The site on this Sel1 repeat family protein posed a problem of mixed chemistry. Its largely helical surface set leucine, valine and phenylalanine side chains beside several carboxylates and a lysine, so a binder had to cover nonpolar patches without burying charges unpaired.

Target sequence: MRNRFVVMLLTSAVALSASFAQAATRSNGPIEMAKVEDPASEMKCLEAFVNSEFDFAHSLCLSLAQQGMPDAQLVTGLMYALGEGTEQNSNLAKLWLKEAVRNGSLEAKEALVDLKLAD

The binder was an antibody Fv, with the starting sequences: VH: EVQLVQSGAEVKKPGESLKISCKGSGYFFLMFYIGWVRQMPGKGLEWMGDIDPYNSQTTYSEKFKVQVTISADKSISTAYLQWSSLKASDTAMYYCARLRGAPRFPPNYVASYWGQGTLVTVSS VL: DIVMTQTPLSLSVTPGQPASISCRSSQSLLDSEGDTYLHWYLQKPGQSPQLLIYKVSDRFSGVPDRFSGSGSGTDFTLKISRVEAEDVGVYYCSQSLQYPPTFGQGTKVEIK

Computed backbone of the complex, before any changes:
Amino acid sequence: MRNRFVVMLLTSAVALSASFAQAATRSNGPIEMAKVEDPASEMKCLEAFVNSEFDFAHSLCLSLAQQGMPDAQLVTGLMYALGEGTEQNSNLAKLWLKEAVRNGSLEAKEALVDLKLAD
Amino acid sequence: EVQLVQSGAEVKKPGESLKISCKGSGYFFLMFYIGWVRQMPGKGLEWMGDIDPYNSQTTYSEKFKVQVTISADKSISTAYLQWSSLKASDTAMYYCARLRGAPRFPPNYVASYWGQGTLVTVSS
Amino acid sequence: DIVMTQTPLSLSVTPGQPASISCRSSQSLLDSEGDTYLHWYLQKPGQSPQLLIYKVSDRFSGVPDRFSGSGSGTDFTLKISRVEAEDVGVYYCSQSLQYPPTFGQGTKVEIK
Repeated sequence: MRNRFVVMLLTSAVALSASFAQAATRSNGPIEMAKVEDPASEMKCLEAFVNSEFDFAHSLCLSLAQQGMPDAQLVTGLMYALGEGTEQNSNLAKLWLKEAVRNGSLEAKEALVDLKLAD
Repeated sequence: EVQLVQSGAEVKKPGESLKISCKGSGYFFLMFYIGWVRQMPGKGLEWMGDIDPYNSQTTYSEKFKVQVTISADKSISTAYLQWSSLKASDTAMYYCARLRGAPRFPPNYVASYWGQGTLVTVSS
Repeated sequence: DIVMTQTPLSLSVTPGQPASISCRSSQSLLDSEGDTYLHWYLQKPGQSPQLLIYKVSDRFSGVPDRFSGSGSGTDFTLKISRVEAEDVGVYYCSQSLQYPPTFGQGTKVEIK
């Protein structure tokens, strides 16, 4: 079985990879898709998260989450819960996961239970 | 809303090839693993293997490792289970299931959503 | 592989009465984080399996509260406080601590 902490240990090794990606994305200018309601932008958020591009994923997904996109809200909540692309923050994780639930995300409801953030 | 729709029942002869499908909808397909489970007639459940549909990384139970191939086509949100040469002993019901969690969020190999099953009959 | 053993293999229950199913694993299902990877599925007649309970006691979405799970280590129990006609089917326990996930042999629950 894949170890639940492989993600955290890979986050340390991925932090080296994420550091290279962070430097590349910062030097290339802004993550400017904050205004875009394009379905492709939400797809890019999810793909960045799956691909462990956590700084980029957090920046893009948070922007889209603030626009009410439920899959972006789910991923943003997961990143706060796990400290991926951001400092771990259970309160922000709970906030975003609950917002995703309000917007119809069944996965966020299950994540709240799995992460022990359900009240 | 989350749905896994499998291809229809198959009647085959020994030695024939077969590829059955499992199409996911109502969720972001690439974020969750898909597992395959066999149920032989009148028997219990057996885990066959699973796939990360984003990068096609597969894991197999040792019993099935050389018996089947698991694959996915992410452009159509579909996972596959295939045999190059069926045996009569492959007669069974086959289920796909979506696992809880994502590749970056630790999966606990809990099958929270299941397809309707595909009956495969291999008769000599 | 971790072997899962269920008892009883068959159970006939009067409607409205409680039912209890036991599941034992060949080794502890507790991980280093304090989580226990024991799950329960129900397969109703002619249907695919459905998740009832995961991690010993957490009910999956939409599962009635008459279903409850308990146990630790290697010894686990699923209880149905009042069996209804829709609860008939085969109940499977499953472990997901070690690959491959494995299932108990099933407990058939019938109404008498």

Binder residues are marked HC (heavy chain) or LC (light chain), and unmarked residues belong to the target. Numbering runs sequentially along each chain rather than by an antibody scheme. Nothing was measured: every structure was predicted, and every effect on binding was a computational judgment of the modelled interface.

## Design 1: HC R104Y

HC Arg104, in CDR-H3, lay against Phe49, Val50 and Phe54 and hydrogen-bonded to Ser52. With HC R104Y, the Fv was predicted to be a poorer binder than the start, which remained the current lead. No reliable pose emerged. Tyrosine probably could not reproduce arginine's combination of a flexible stem and a charged, hydrogen-bonding tip.

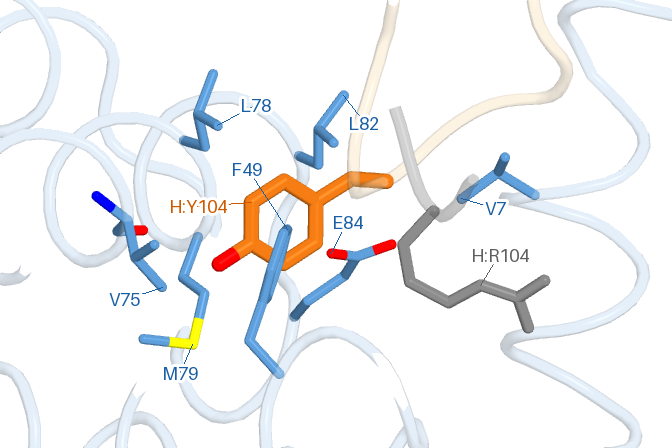
HC R104Y is overlaid near Phe49, Leu78, Leu82 and Glu84, with the old side chain gray, the new one orange and target residues blue. Each close-up shows one of several predicted models, with close polar atoms joined by dashes; the description keeps to bonds found in a majority of the models.

## Design 2: HC F28Y

HC Phe28, in CDR-H1, contacted Met43 and Leu46. When HC F28Y was introduced, predicted binding weakened. The variant could not be placed with confidence, but the added hydroxyl may have been costly to bury among nonpolar side chains.

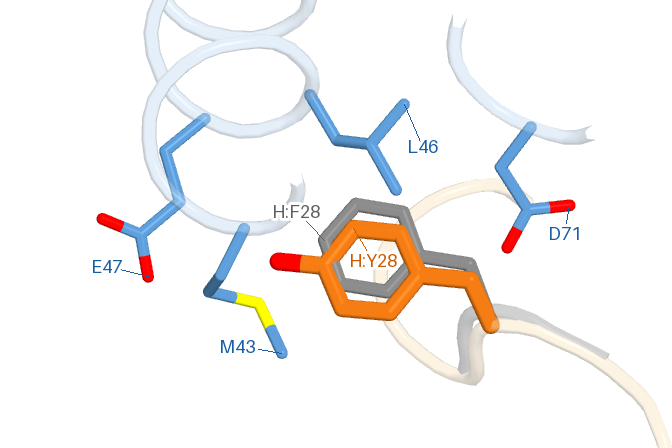
HC F28Y is overlaid near Met43, Leu46, Glu47 and Asp71.

## Design 3: LC Y54T

The framework residue LC Tyr54 rested on Val113. Applied to the current lead, LC Y54T favored binding in the model and was carried forward.

The threonine made no steady target contact, and the pose shifted. HC Phe28 gained Glu47 and Val50, while HC Arg98 lost its packing against Glu107 and HC Arg100 lost its salt bridge and backbone hydrogen bond to Glu110. Removing the bulky ring may have let the Fv settle into a better overall fit.

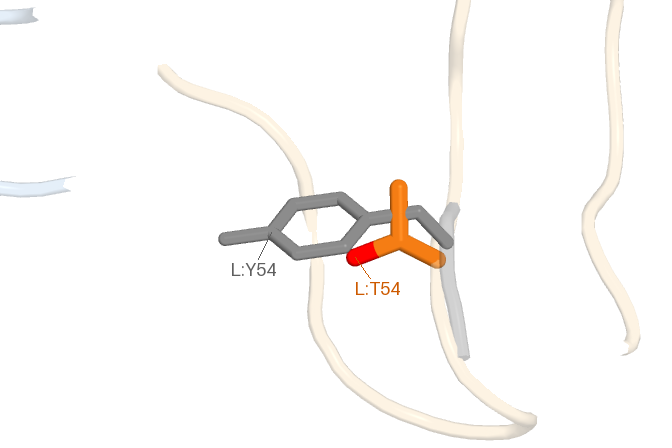
LC Y54T is overlaid, with no target residue close enough to draw.

## Design 4: HC Y113M

HC Tyr113, in CDR-H3, only grazed Leu106. Computed affinity after HC Y113M stood below that of the current lead. Methionine found no lasting partner on the target, and in a shifted pose HC Arg98 packed against Glu107 and HC Pro106 met Arg4 and Phe5. The tyrosine ring may have mattered mainly as support for the base of the loop.

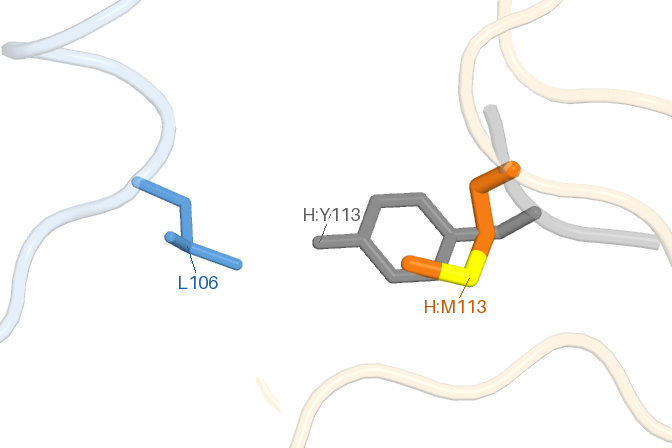
HC Y113M is shown with Leu106.

## Design 5: HC F28Y

In the current lead, HC Phe28 touched Glu47 and Val50 as well as Met43 and Leu46. Following HC F28Y on this background, the complex was predicted to be less stable. Again there was no dependable pose. The same result on two backgrounds suggested that this patch preferred a ring without a hydroxyl.

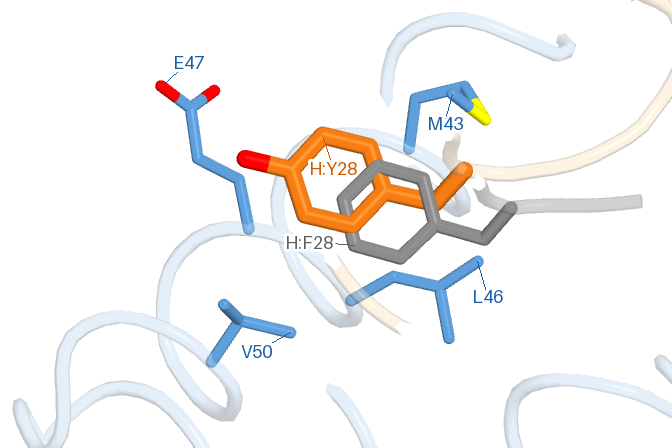
HC F28Y is shown with Met43, Leu46, Glu47 and Val50.

## Design 6: LC D31W

LC Asp31, in CDR-L1, had no consistent contact with the target. LC D31W gave a design expected to bind less well than the current lead. The pose shifted, but tryptophan did not engage the target either, so the contacts left the loss unexplained.

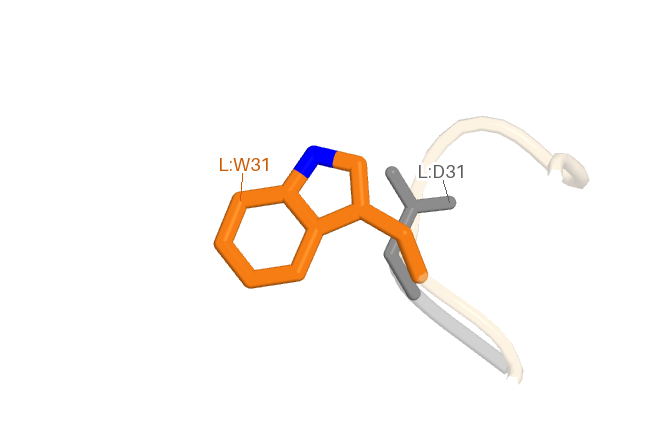
LC D31W is overlaid, with no target residue within drawing range.

## Design 7: HC S112G

HC Ser112, in CDR-H3, brushed Glu110. Once HC S112G was introduced, modelled binding weakened sharply, and no trustworthy pose remained. So faint a contact seemed too small to account for this. Glycine's backbone freedom may instead have loosened the loop.

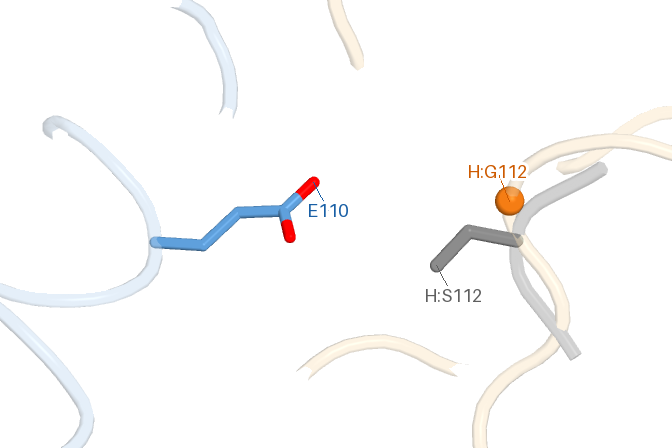
HC S112G is shown with Glu110.

## Design 8: LC D31N

LC Asp31 still lacked a steady partner on the target. Applied to the current lead, LC D31N was predicted to be neutral for binding, and it was not kept. The pose shifted, with asparagine likewise unengaged. The negative charge appeared dispensable, which hinted that tryptophan's cost had come from its bulk or hydrophobicity.

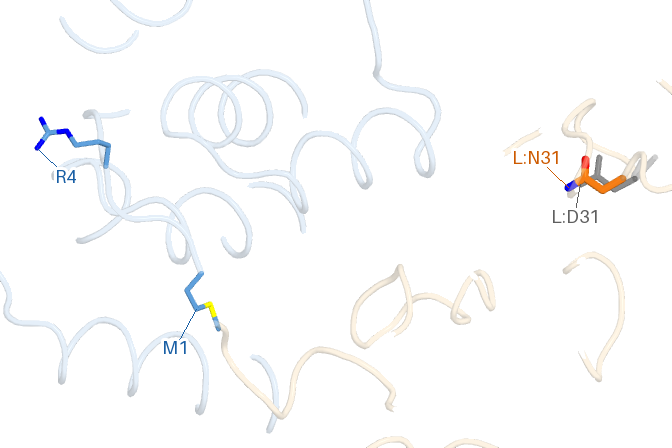
LC D31N is shown with Met1 and Arg4.

## Design 9: HC Y54H

HC Tyr54, in CDR-H2, sat against Val50 and Asn51 and hydrogen-bonded to the latter. Predicted affinity after HC Y54H stood far above that of the current lead, and the replacement was kept alongside LC Y54T.

Histidine retained the Val50 packing and the Asn51 hydrogen bond, and added a hydrogen bond to the Val50 backbone. As the pose shifted, the backbone of LC Glu33 also formed one with Lys116. The smaller ring, with two nitrogens able to hydrogen-bond, probably suited this polar spot better.

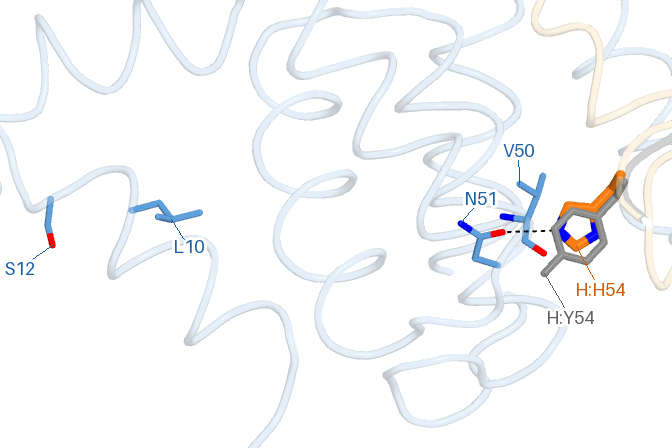
HC Y54H is shown with Leu10, Ser12, Val50 and Asn51.

## Design 10: HC R100M

HC Arg100, in CDR-H3, lay along Glu110 and formed a salt bridge with Asp114. Following HC R100M, the modelled complex was much less stable, and its geometry was uncertain. Methionine offered a long, flexible chain without the charge, pointing to the salt bridge as the likely loss.

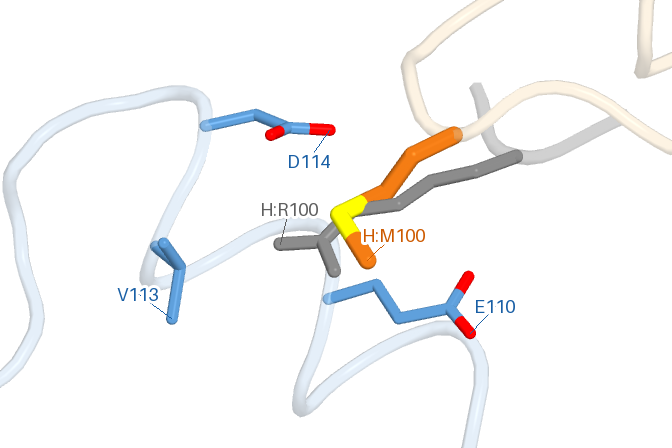
HC R100M is shown with Glu110, Val113 and Asp114.

## Design 11: HC R100H

HC R100H replaced the same arginine, the partner of Glu110 and Asp114. The result was predicted to be a far poorer binder than the current lead. Histidine still touched Glu110 but made no bridge to Asp114. The pose shifted, separating HC Leu30 from Val50 and breaking the hydrogen bonds from HC His54 and HC Arg104 to the backbones of Val50 and Phe49, respectively. The position seemed to need both reach and positive charge.

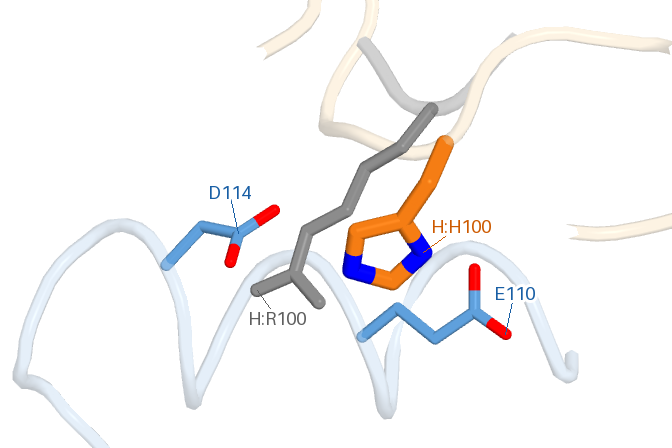
HC R100H is overlaid near Glu110 and Asp114.

## Design 12: HC R98V

HC Arg98, at the start of CDR-H3, formed a salt bridge with Glu107. With HC R98V introduced, computed binding fell steeply. Valine held no target contact, and the Fv adopted a different pose. The charge pair had probably helped to orient the binder.

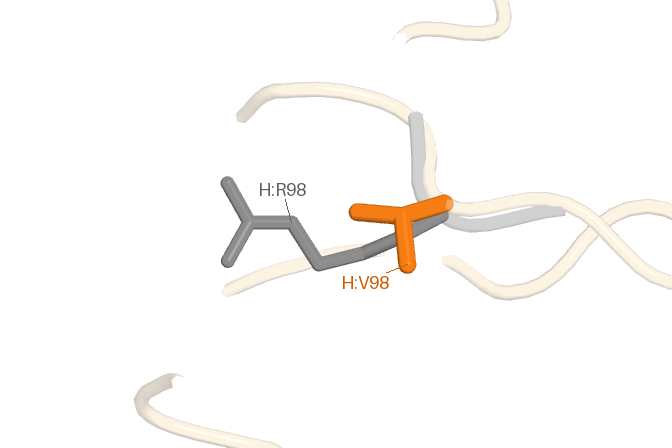
HC R98V is overlaid, with no target residue near enough to appear.

## Design 13: HC Y113N

HC Tyr113 made only glancing contact with Leu106. Applied to the current lead, HC Y113N strongly disfavored binding in the prediction. Asparagine did not engage the target. LC Lys55 lost a salt bridge with Asp114, LC Ser61 left Leu106, and HC Arg104 traded packing against Phe49 for Leu82 and Glu84. Together with the methionine result, these scattered changes suggested a structural role for the ring.

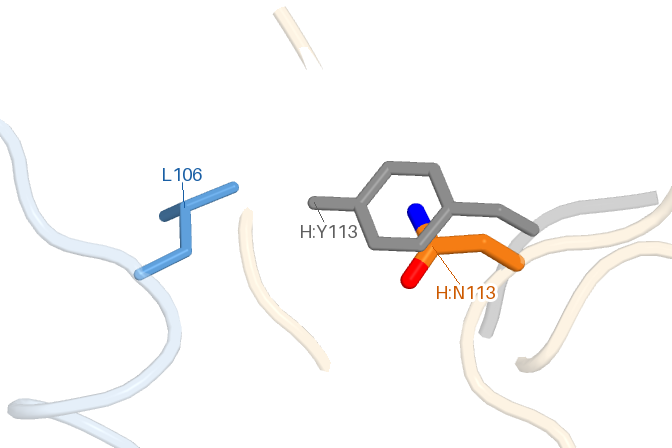
HC Y113N is shown with Leu106.

## Design 14: LC F60H

LC Phe60, in CDR-L2, just reached Glu110. Expected affinity after LC F60H stood below that of the current lead. Histidine made the same marginal contact, so the interface offered no clear explanation. The more polar ring may have packed less well within the Fv.

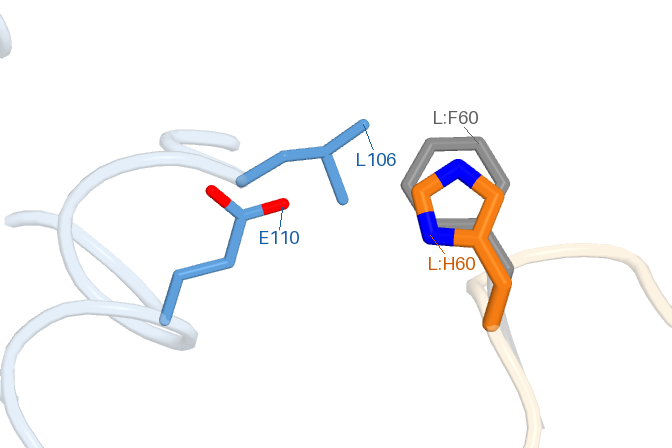
LC F60H is shown with Leu106 and Glu110.

## Design 15: HC A102F

HC Ala102, in CDR-H3, had no persistent contact with the target. Following HC A102F, the complex was predicted to be more stable, and this design became the current lead.

The new ring packed against Leu78 and Ala111. HC Met31 exchanged Val75 for Leu74, and HC Arg104 stopped packing against Phe49. Phenylalanine probably covered a nonpolar patch that alanine had been too short to reach.

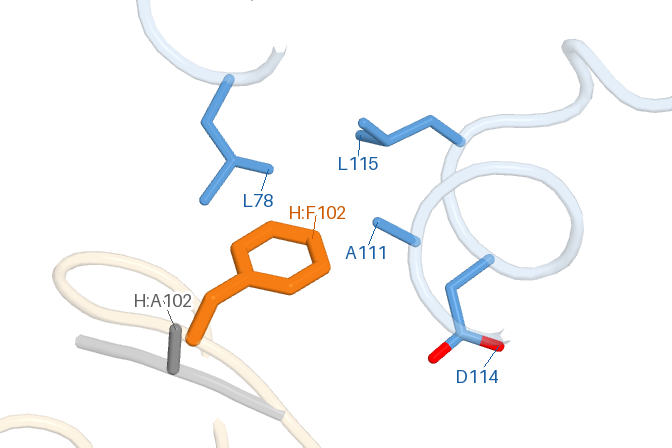
HC A102F is overlaid near Leu78, Ala111, Asp114 and Leu115.

## Design 16: HC F102S

HC F102S put serine in place of the ring that lay on Leu78 and Ala111. The modelled result was a poorer binder than the current lead. Serine only skimmed Leu78, HC Met31 moved back from Leu74 to Val75, and HC Arg104 gained packing against Phe49 and Leu82. This reversal supported the inference that nonpolar bulk had supplied the benefit.

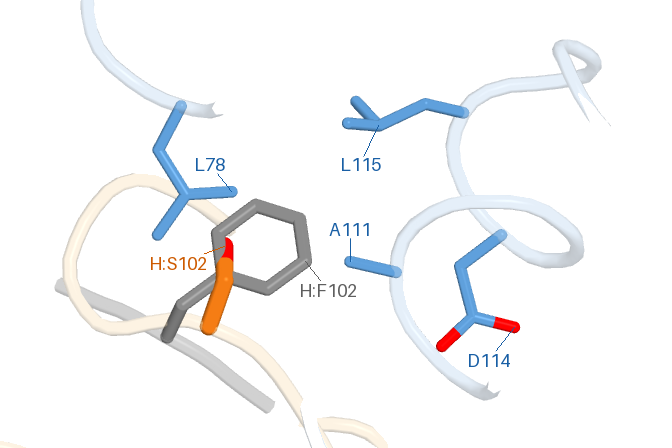
HC F102S is shown with Leu78, Ala111, Asp114 and Leu115.

## Design 17: LC S32D

LC Ser32, in CDR-L1, had no regular partner on the target. When LC S32D was introduced, predicted binding stayed about the same, and the current lead was retained. Aspartate found no partner either, so its charge presumably remained in solvent.

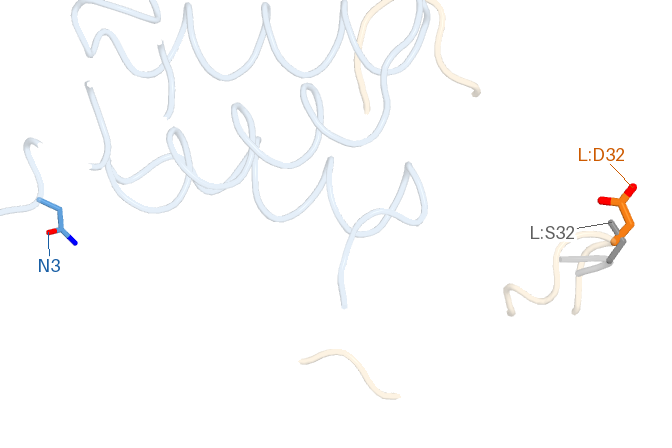
LC S32D is shown with Asn3.

## The best design

The best of the series was design 15, which carried LC Y54T, HC Y54H and HC A102F. It was predicted to bind far better than the start, with a confidently modelled interface.

Final sequences: VH: EVQLVQSGAEVKKPGESLKISCKGSGYFFLMFYIGWVRQMPGKGLEWMGDIDPHNSQTTYSEKFKVQVTISADKSISTAYLQWSSLKASDTAMYYCARLRGFPRFPPNYVASYWGQGTLVTVSS VL: DIVMTQTPLSLSVTPGQPASISCRSSQSLLDSEGDTYLHWYLQKPGQSPQLLITKVSDRFSGVPDRFSGSGSGTDFTLKISRVEAEDVGVYYCSQSLQYPPTFGQGTKVEIK

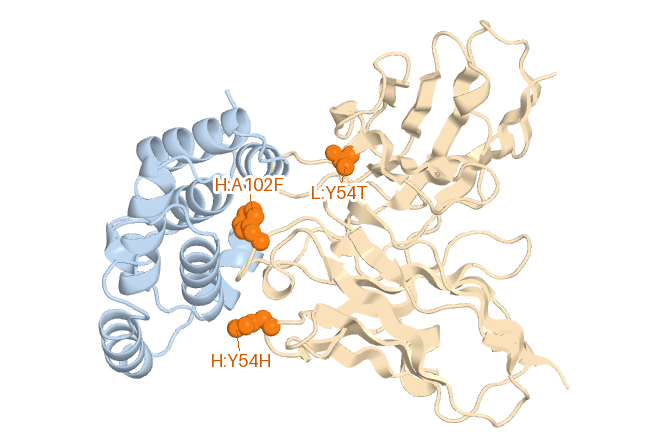
The whole final complex is shown with the target pale blue, the binder pale orange and the side chains that differ from the start as orange spheres.

## What the predictions favored

Along the acidic stretch of the target, the predictions favored long, positively charged side chains. HC Arg98 paired with Glu107 and HC Arg100 with Asp114, and every replacement tried at either was very costly. LC Lys55 and HC Asn108 also engaged Asp114, and LC Asp35 paired with Lys116, though these three were never varied. Arginine was preferred to tyrosine at HC position 104, where it ended up bridging to Glu84, lying against Phe54 and hydrogen-bonding to Ser52 and the backbones of Phe49 and Val50.

On the nonpolar patches, they favored phenylalanine: HC Phe28 over Met43, Leu46 and Val50, and HC Phe102 over Leu78 and Ala111. The untested HC Phe105 similarly covered Leu82 and Leu115. Beside Val50 and Asn51, the compact, hydrogen-bonding HC His54 did much better than tyrosine, and the small LC Thr54 was preferred even at the price of a direct contact.

The predictions argued against removing the CDR-H3 arginines, adding a hydroxyl to HC Phe28 or shrinking HC Phe102. They also favored keeping HC Ser112, HC Tyr113 and LC Phe60, which hardly touched the target but may have held the binder in shape. Small polar replacements at LC Asp31 and LC Ser32 made little difference, whereas tryptophan in place of LC Asp31 was disfavored.